Student: What is the target, and where does the binder meet it?

Tutor: It is unclassified hydrophobin 5 from the oyster mushroom, Pleurotus ostreatus. The binder, an antibody Fv, sits against a helical surface that mixes nonpolar and charged residues. All structures and outcomes here are computed predictions about that interface, not measurements.

Student: Here is the target sequence: TPTIVARTGGSGSSCPTTDIKCCSHVGTFSEVQGYIDDDTKVKLIPALLGLLGATIDVVLGVVLGVTCSSISVGSSCSATTVCCENVVFNGLINVGCTAIDIL

And here is the starting Fv: VH: EVQLVQSGAEVKKPGASVKVSCKASGYNFSLSFMHWVRQAPGQGLEWIGYILPRFDMIYYARKFQGRVTMTADTSTSTVYMELSSLRSEDTAVYYCARSDLLSPGIFDYWGQGTLVTVSS VL: DVQVTQSPSSLSASVGDRVTITCRSSQSLLDDDGENDLSWYLHKPGKAPQLLIYEADTRASGVPDRFSGSGSGTDFTLTISSLQPEDFATYYCQQDNSWPLTFGQGTKVEIK

Predicted complex (target, then binder):
């Protein structure tokens, strides 16, 4: 998979094209939970604990992307373009997201 | 060592509100779900909803939407359930029950119950 | 909403009897982890309910081994292998596969 070189909010790290998303809602759990259905929301906390292998404080601080679509080079995103490290629930929730600028 | 201690019995008139408290001890209060379940005389158990304080998560069963409010005070480890516009059919014993963060729908500890009587 | 229905509504039995209570769900309670999201509770008048079985077949801490749960999908059973005088109570199944959480209507077990 081609890697798009993008500038994140303080990083010049490359982001694989499969990890680039256009998300309507980006933020911590508390910031985006209103956009997540109730069945998914209750399951999300255990899923994040398992995925991140981490403390509750880390889970509370992780940046999530909700209502996201994949984008390709040359596509525009009218919402927030992010690079996300993982997904849960078959891509419904994107995890470990950092805002990026696509060149 | 887990204990859930509820406020005392209440007698209310139709149309009034009631606020029942549930004080928790012996576990990390803000990281566990607190549920409310009631039992009307001669009836089974009925789930009302939950609050999970650390995540600011609240869910009310549809039957109670618009009449119930749940709040938590982490400084006192206390959850409150307020039910408004009371009717005679709201007469019931109201229980708080906790569930673990990883098992949100399994009620492992219960409060002693609070009888709320609604009579004309 | 997922409905769970118990059978029978009540029963009478003698000390030492084997008692079986069933719970049927309107949809499968099998979750993504392969667990059945069904719990059983014991409730005596004037007392708080007590968790007996969770995930269909796992006994809660401190629950005597005469209590067992079985079943998968939509059909579940609570069995009391040798009924004791303290087992006089109402038993409830409860699903947590889907929100809102729902209870069965209850089964009252009376000692003859």
């Amino acid at each position: 998979t081609p890697t798009i070189v993008a500038r994140t909010g303080g990083s010049g790290s490359s982001c694989p094209t499969t990890d680039i998303k256009c998300c309507s809602h980006v933020g911590t759990f508390s910031e985006v939970q209103g956009y997540i259905d109730d069945d998914t929301k209750v399951k999300l906390i255990p899923a994040l604990l398992g995925l991140l292998g981490a403390t509750i404080d880390v889970v509370l601080g992780v940046v999530l992307g909700v209502t996201c679509s994949s984008i390709s080079v040359g596509s525009s995103c009218s919402a927030t373009t992010v690079c996300c490290e993982n997904v849960v629930f078959n891509g419904l929730i994107n995890v470990g997201c950092t805002a990026i600028d696509i060149l | 060592e887990v204990q859930l201690v509820q406020s005392g019995a209440e007698v209310k008139k139709p149309g009034a509100s009631v606020k029942v408290s549930c004080k928790a001890s012996g576990y990390n209060f803000s990281l566990s779900f607190m549920h409310w379940v009631r039992q009307a005389p001669g009836q089974g158990l009925e789930w009302i909803g939950y609050i999970l304080p650390r995540f600011d998560m609240i869910y009310y069963a549809r039957k109670f939407q618009g009449r119930v409010t749940m709040t938590a005070d982490t400084s006192t480890s206390t959850v409150y359930m307020e039910l408004s516009s009371l009717r005679s059919e709201d007469t019931a014993v109201y229980y708080c029950a906790r569930s673990d963060l990883l098992s949100p729908g399994i009620f492992d500890y219960w409060g002693q119950g609070t009888l709320v009587t609604v009579s004309s | 909403d997922v409905q769970v229905t118990q059978s029978p509504s009540s029963l009478s039995a003698s000390v030492g009897d084997r008692v079986t209570i069933t719970c049927r769900s309107s949809q499968s309670l099998l979750d993504d982890d392969g667990e059945n999201d069904l719990s059983w509770y014991l409730h005596k008048p004037g007392k708080a309910p007590q968790l007996l079985i969770y995930e269909a077949d796992t006994r809660a801490s401190g629950v005597p081994d005469r209590f067992s749960g079985s079943g998968s999908g939509t059909d579940f059973t609570l069995t009391i292998s040798s009924l004791q005088p303290e087992d006089f109570a109402t038993y409830y199944c409860q699903q947590d596969n889907s929100w809102p959480l729902t209870f069965g209507q209850g089964t009252k077990v009376e000692i003859k």

Tutor: We number sequentially along each chain. H: and L: mark the binder's heavy and light chains, and unprefixed residues belong to the target. Each trial is compared with the parent, the best design so far.

Student: What happens with L:Trp99 to Leu?

Tutor: This CDR-L3 tryptophan rests against Asp39 and Val42, with a backbone hydrogen bond to Asp39. The replacement is expected to enhance affinity, so it enters the parent. Leucine keeps the bond and lies against Asp38 and Asp39. Elsewhere, H:Phe55 reaches Ser30 and H:Leu31 eases off Ile56. A smaller nonpolar side chain may simply fit better here.

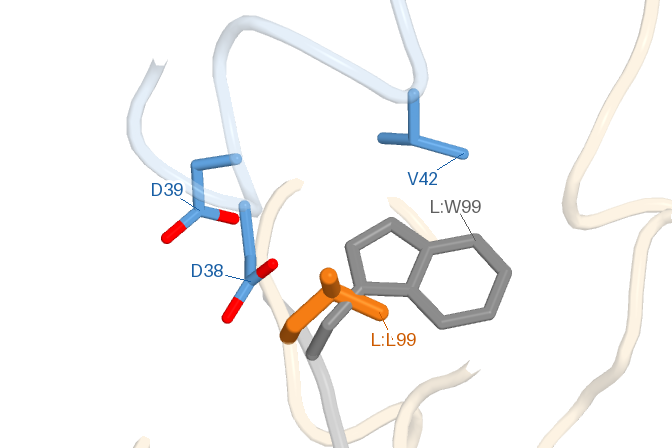
L:Trp99 to Leu near Asp38, Asp39 and Val42, with the old side chain gray, the new one orange and target residues blue. These views use one predicted model apiece and draw its polar contacts as dashes; the description keeps to bonds found in a majority of the models.

Student: And H:Phe55 to Asn?

Tutor: In CDR-H2, this residue contacts Phe29, Ser30 and Leu60 and makes a backbone hydrogen bond to Gln33. Asparagine is expected to reduce affinity greatly, and the parent stands. Its placement is too uncertain to describe contacts, but a small amide probably cannot substitute for a ring on this nonpolar patch.

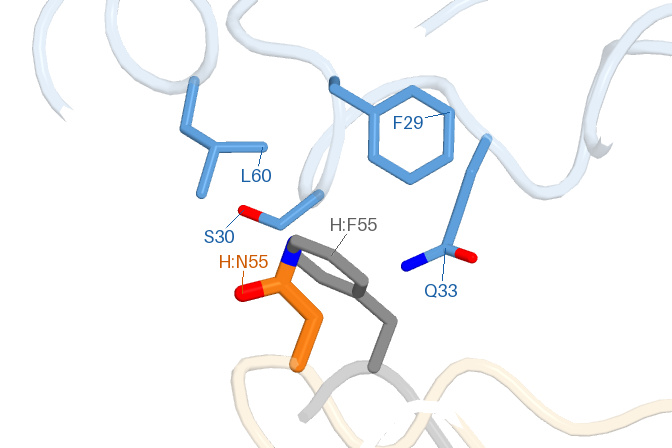
H:Phe55 to Asn, with Phe29, Ser30, Gln33 and Leu60.

Student: What about H:Leu102 to Met?

Tutor: This CDR-H3 leucine leans on Pro46 and Leu49. Expected affinity hardly moves, so leucine stays. Methionine holds only Pro46, while H:Leu31 regains Ile56.

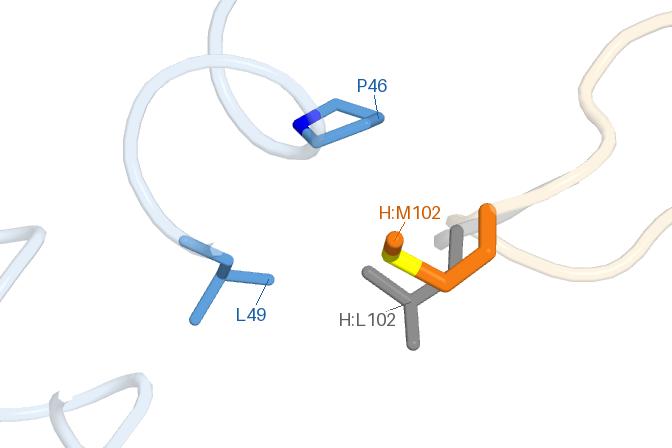
H:Leu102 to Met beside Pro46 and Leu49.

Student: And H:Leu102 to Val, against those same neighbors?

Tutor: Again, no real change in affinity is expected. The shorter valine only grazes Pro46 and Leu49, suggesting that close packing here contributes little.

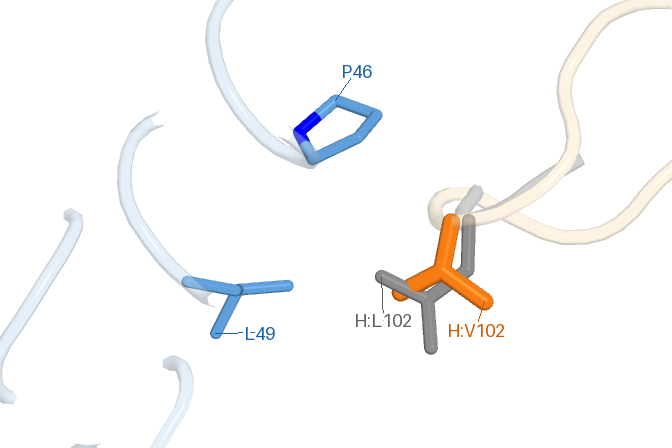
H:Leu102 to Val beside Pro46 and Leu49.

Student: Then H:Leu102 to Ile?

Tutor: Predicted affinity is level with the parent's. Isoleucine retains the Leu49 contact. The position seems to accept several aliphatic shapes, and leucine carries forward.

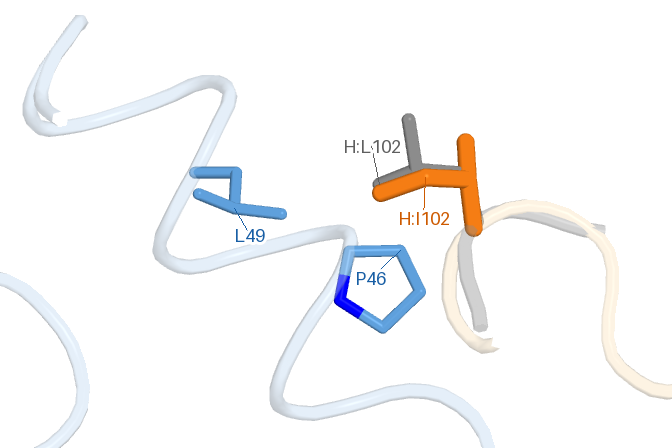
H:Leu102 to Ile beside Pro46 and Leu49.

Student: How does H:Leu31 to Glu fare?

Tutor: This CDR-H1 leucine only brushes Ile56. Glutamate is expected to enhance affinity and joins the parent. It settles against Ile56. Relative to the previous parent, H:Arg54 gains a salt bridge to Asp57 and contact with Leu60, H:Phe55 trades Ser30 for Ile45, and H:Phe33 loses Val42. The glutamate makes no salt bridge to the target itself, so it may help by positioning the neighboring CDR-H2.

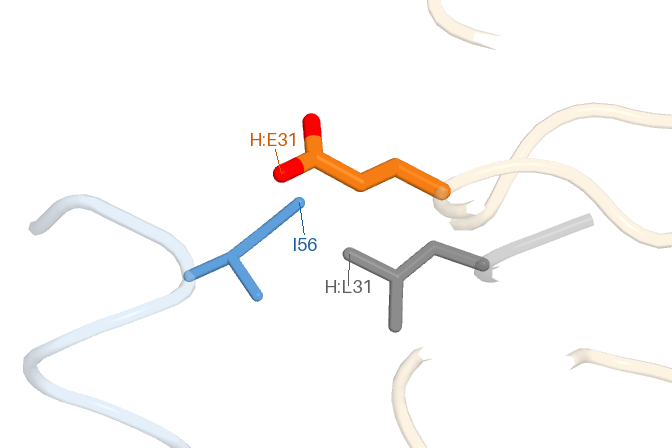
H:Leu31 to Glu next to Ile56.

Student: What does L:Leu99 to Asn do?

Tutor: The leucine touches Asp38 and Asp39, with the backbone bond to Asp39. This replacement is expected to reduce affinity, so leucine remains. Asparagine keeps the backbone bond, and both it and H:Tyr50 form hydrogen bonds to Asp38. H:Phe33 regains Val42, but the packing at L:99 disappears and H:Leu102 loses Leu49. The new bonds may not repay the cost of stripping water from polar groups.

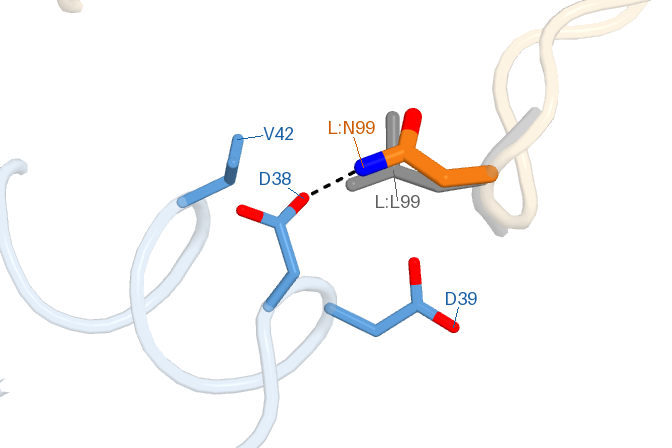
L:Leu99 to Asn, with Asp38, Asp39 and Val42.

Student: And L:Asp32 to Arg?

Tutor: This CDR-L1 aspartate makes glancing contact with Phe89. Reversing the charge is expected to leave affinity about the same, and it is not kept. Arginine does lie against Phe89, but that peripheral contact apparently adds little.

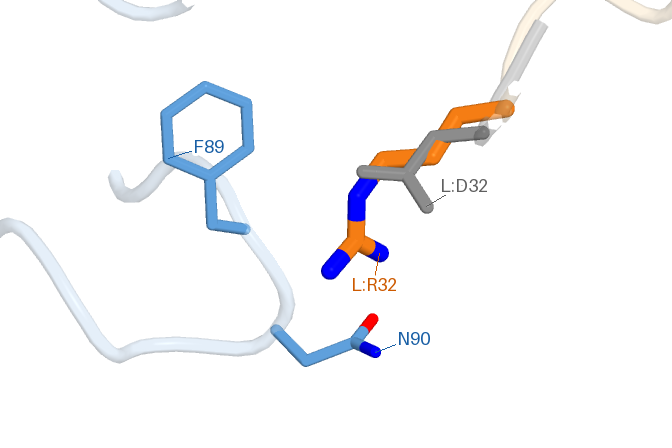
L:Asp32 to Arg near Phe89 and Asn90.

Student: What about the binder's own H:Phe29 to Val?

Tutor: That CDR-H1 residue has no consistent contact with the target. Valine is expected to enhance affinity, making this variant the parent. It has no consistent contact either, so the contacts do not explain the gain. An effect on loop shape is one possibility.

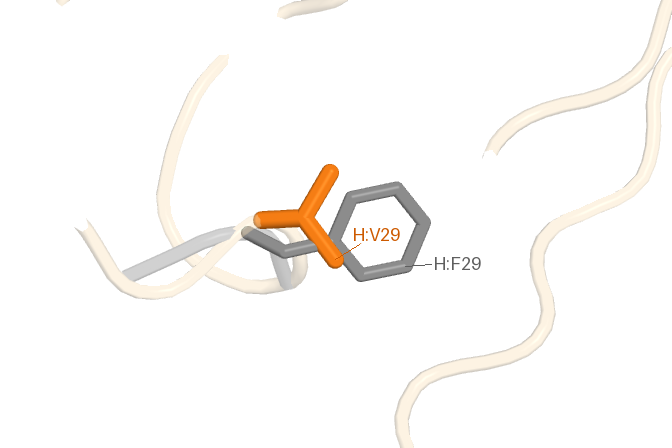
H:Phe29 to Val, with no target residue close enough to draw.

Student: How about H:Tyr59 to Thr?

Tutor: This CDR-H2 tyrosine sits against Asp38. Little difference in affinity is expected, and tyrosine stays. Threonine also reaches Asp38, while H:Phe33 picks up Val42, so the ring appears dispensable.

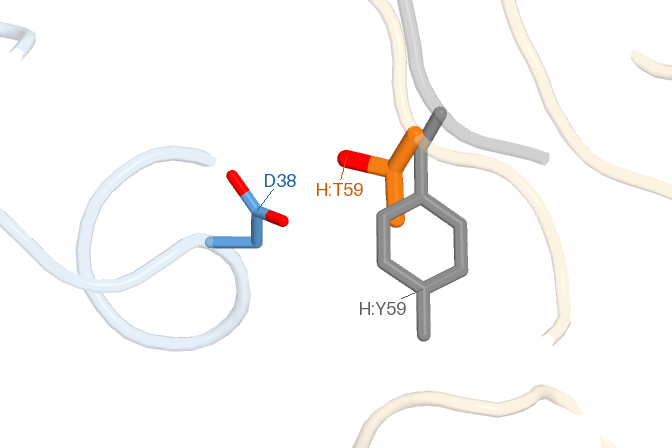
H:Tyr59 to Thr next to Asp38.

Student: What comes of L:Asn97 to Arg?

Tutor: The asparagine, in CDR-L3, has a backbone hydrogen bond to Lys43. Expected affinity holds steady, so the parent is unchanged. Arginine preserves the bond while bringing its positive charge near Lys43. A backbone interaction probably depends little on the side chain, and any repulsion seems tolerated.

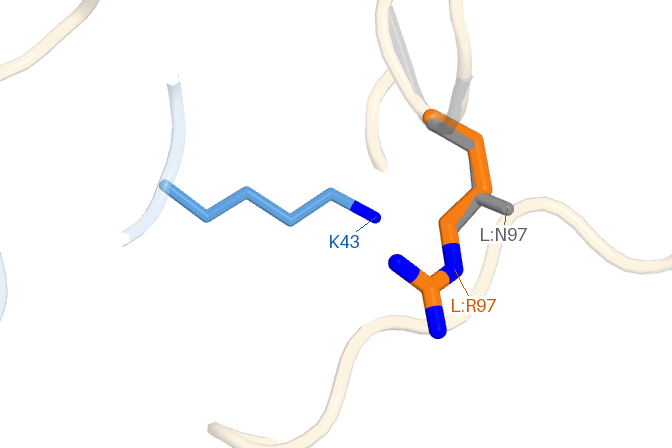
L:Asn97 to Arg next to Lys43.

Student: And H:Tyr50 to Phe?

Tutor: This CDR-H2 tyrosine presses on Val42. Removing its hydroxyl is expected neither to enhance nor to reduce affinity appreciably, and tyrosine is retained. Phenylalanine makes the same contact, which suggests that the ring provides it.

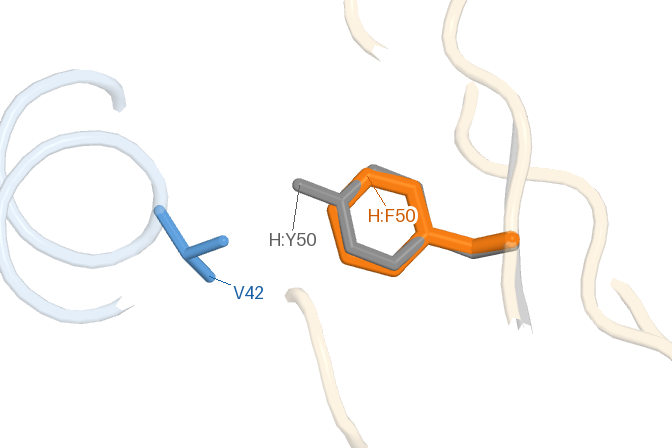
H:Tyr50 to Phe next to Val42.

Student: What happens with H:Phe55 to Glu?

Tutor: In this parent, the phenylalanine nestles among Phe29, Ile45, Ile56, Val59 and Leu60, with its backbone bond to Gln33. A large reduction in affinity is expected, so it stays. Glutamate keeps the bond but packs only against Phe29 and Leu60. H:Met57 loses Ile45 and H:Glu31 comes near the like-charged Asp57, although H:Phe33 and L:Leu99 gain Val42. As with asparagine, a polar group probably suits this greasy patch poorly, and burying a charge is costly.

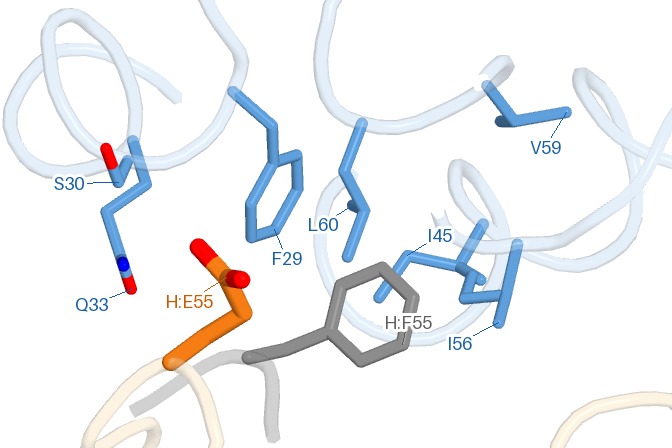
H:Phe55 to Glu among Phe29, Gln33, Ile45, Ile56, Val59 and Leu60.

Student: And H:Met57 to Trp?

Tutor: This CDR-H2 methionine fits against Phe29, Lys41, Val42 and Ile45. Tryptophan is expected to reduce affinity sharply and is set aside. It hydrogen-bonds to Gln33 and keeps those neighbors except Ile45. H:Phe33 gains Val42, but H:Phe55 loses its Gln33 bond, H:Arg54 loses Leu60 and H:Glu31 loses Ile56. The bulky, rigid ring likely displaces its surroundings where flexible methionine can adapt.

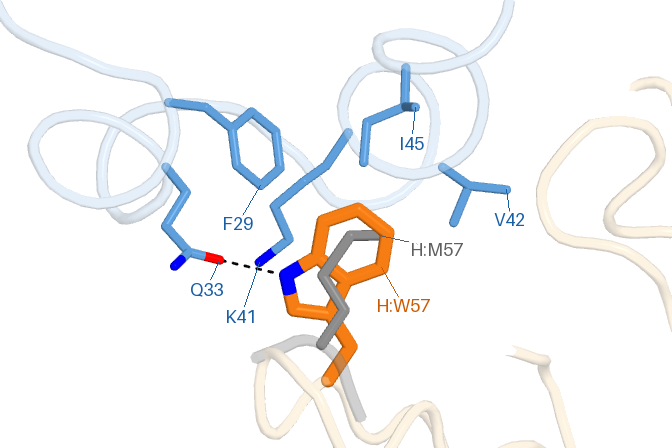
H:Met57 to Trp among Phe29, Gln33, Lys41, Val42 and Ile45.

Student: What about H:Asp56 to Glu?

Tutor: This CDR-H2 aspartate just skims Gln33. Affinity is expected to be essentially unchanged, so aspartate remains. The longer glutamate only brushes Ser30 and Gln33, probably too lightly to matter.

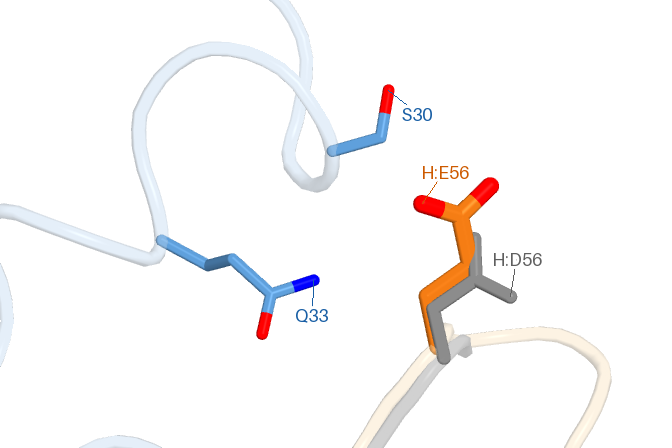
H:Asp56 to Glu near Ser30 and Gln33.

Student: Which design ranks highest overall?

Tutor: The one combining L:Trp99 to Leu, H:Leu31 to Glu and H:Phe29 to Val. Together they are expected to enhance affinity greatly over the start, and the interface is predicted with confidence.

Its sequence is: VH: EVQLVQSGAEVKKPGASVKVSCKASGYNVSESFMHWVRQAPGQGLEWIGYILPRFDMIYYARKFQGRVTMTADTSTSTVYMELSSLRSEDTAVYYCARSDLLSPGIFDYWGQGTLVTVSS VL: DVQVTQSPSSLSASVGDRVTITCRSSQSLLDDDGENDLSWYLHKPGKAPQLLIYEADTRASGVPDRFSGSGSGTDFTLTISSLQPEDFATYYCQQDNSLPLTFGQGTKVEIK

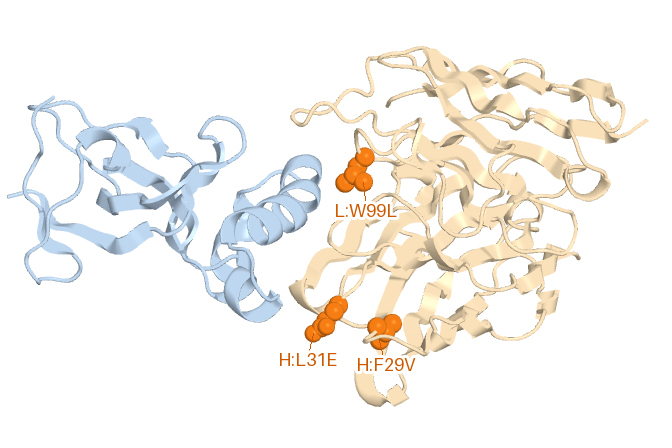
The whole final complex, with the target pale blue, the binder pale orange and side chains that differ from the start as orange spheres.

Student: So what does this target want from a binder?

Tutor: The predictions favor a nonpolar core in CDR-H2: an aromatic ring at H:55 for the patch around Phe29, Ile45 and Leu60, and a flexible methionine at H:57. Beside them, H:Arg54 pairs with Asp57, while H:Leu101, H:Leu102 and H:Pro104 cover nonpolar residues from Val42 to Ile56. They also favor leucine at L:99, despite its acidic neighbors, glutamate at H:31 and valine at H:29.

There is latitude among the side chains tried at H:50, H:56, H:59, H:102, L:32 and L:97. The predictions argue against polar or charged residues at H:55, a bulky ring at H:57, and trading leucine's packing at L:99 for extra hydrogen bonds.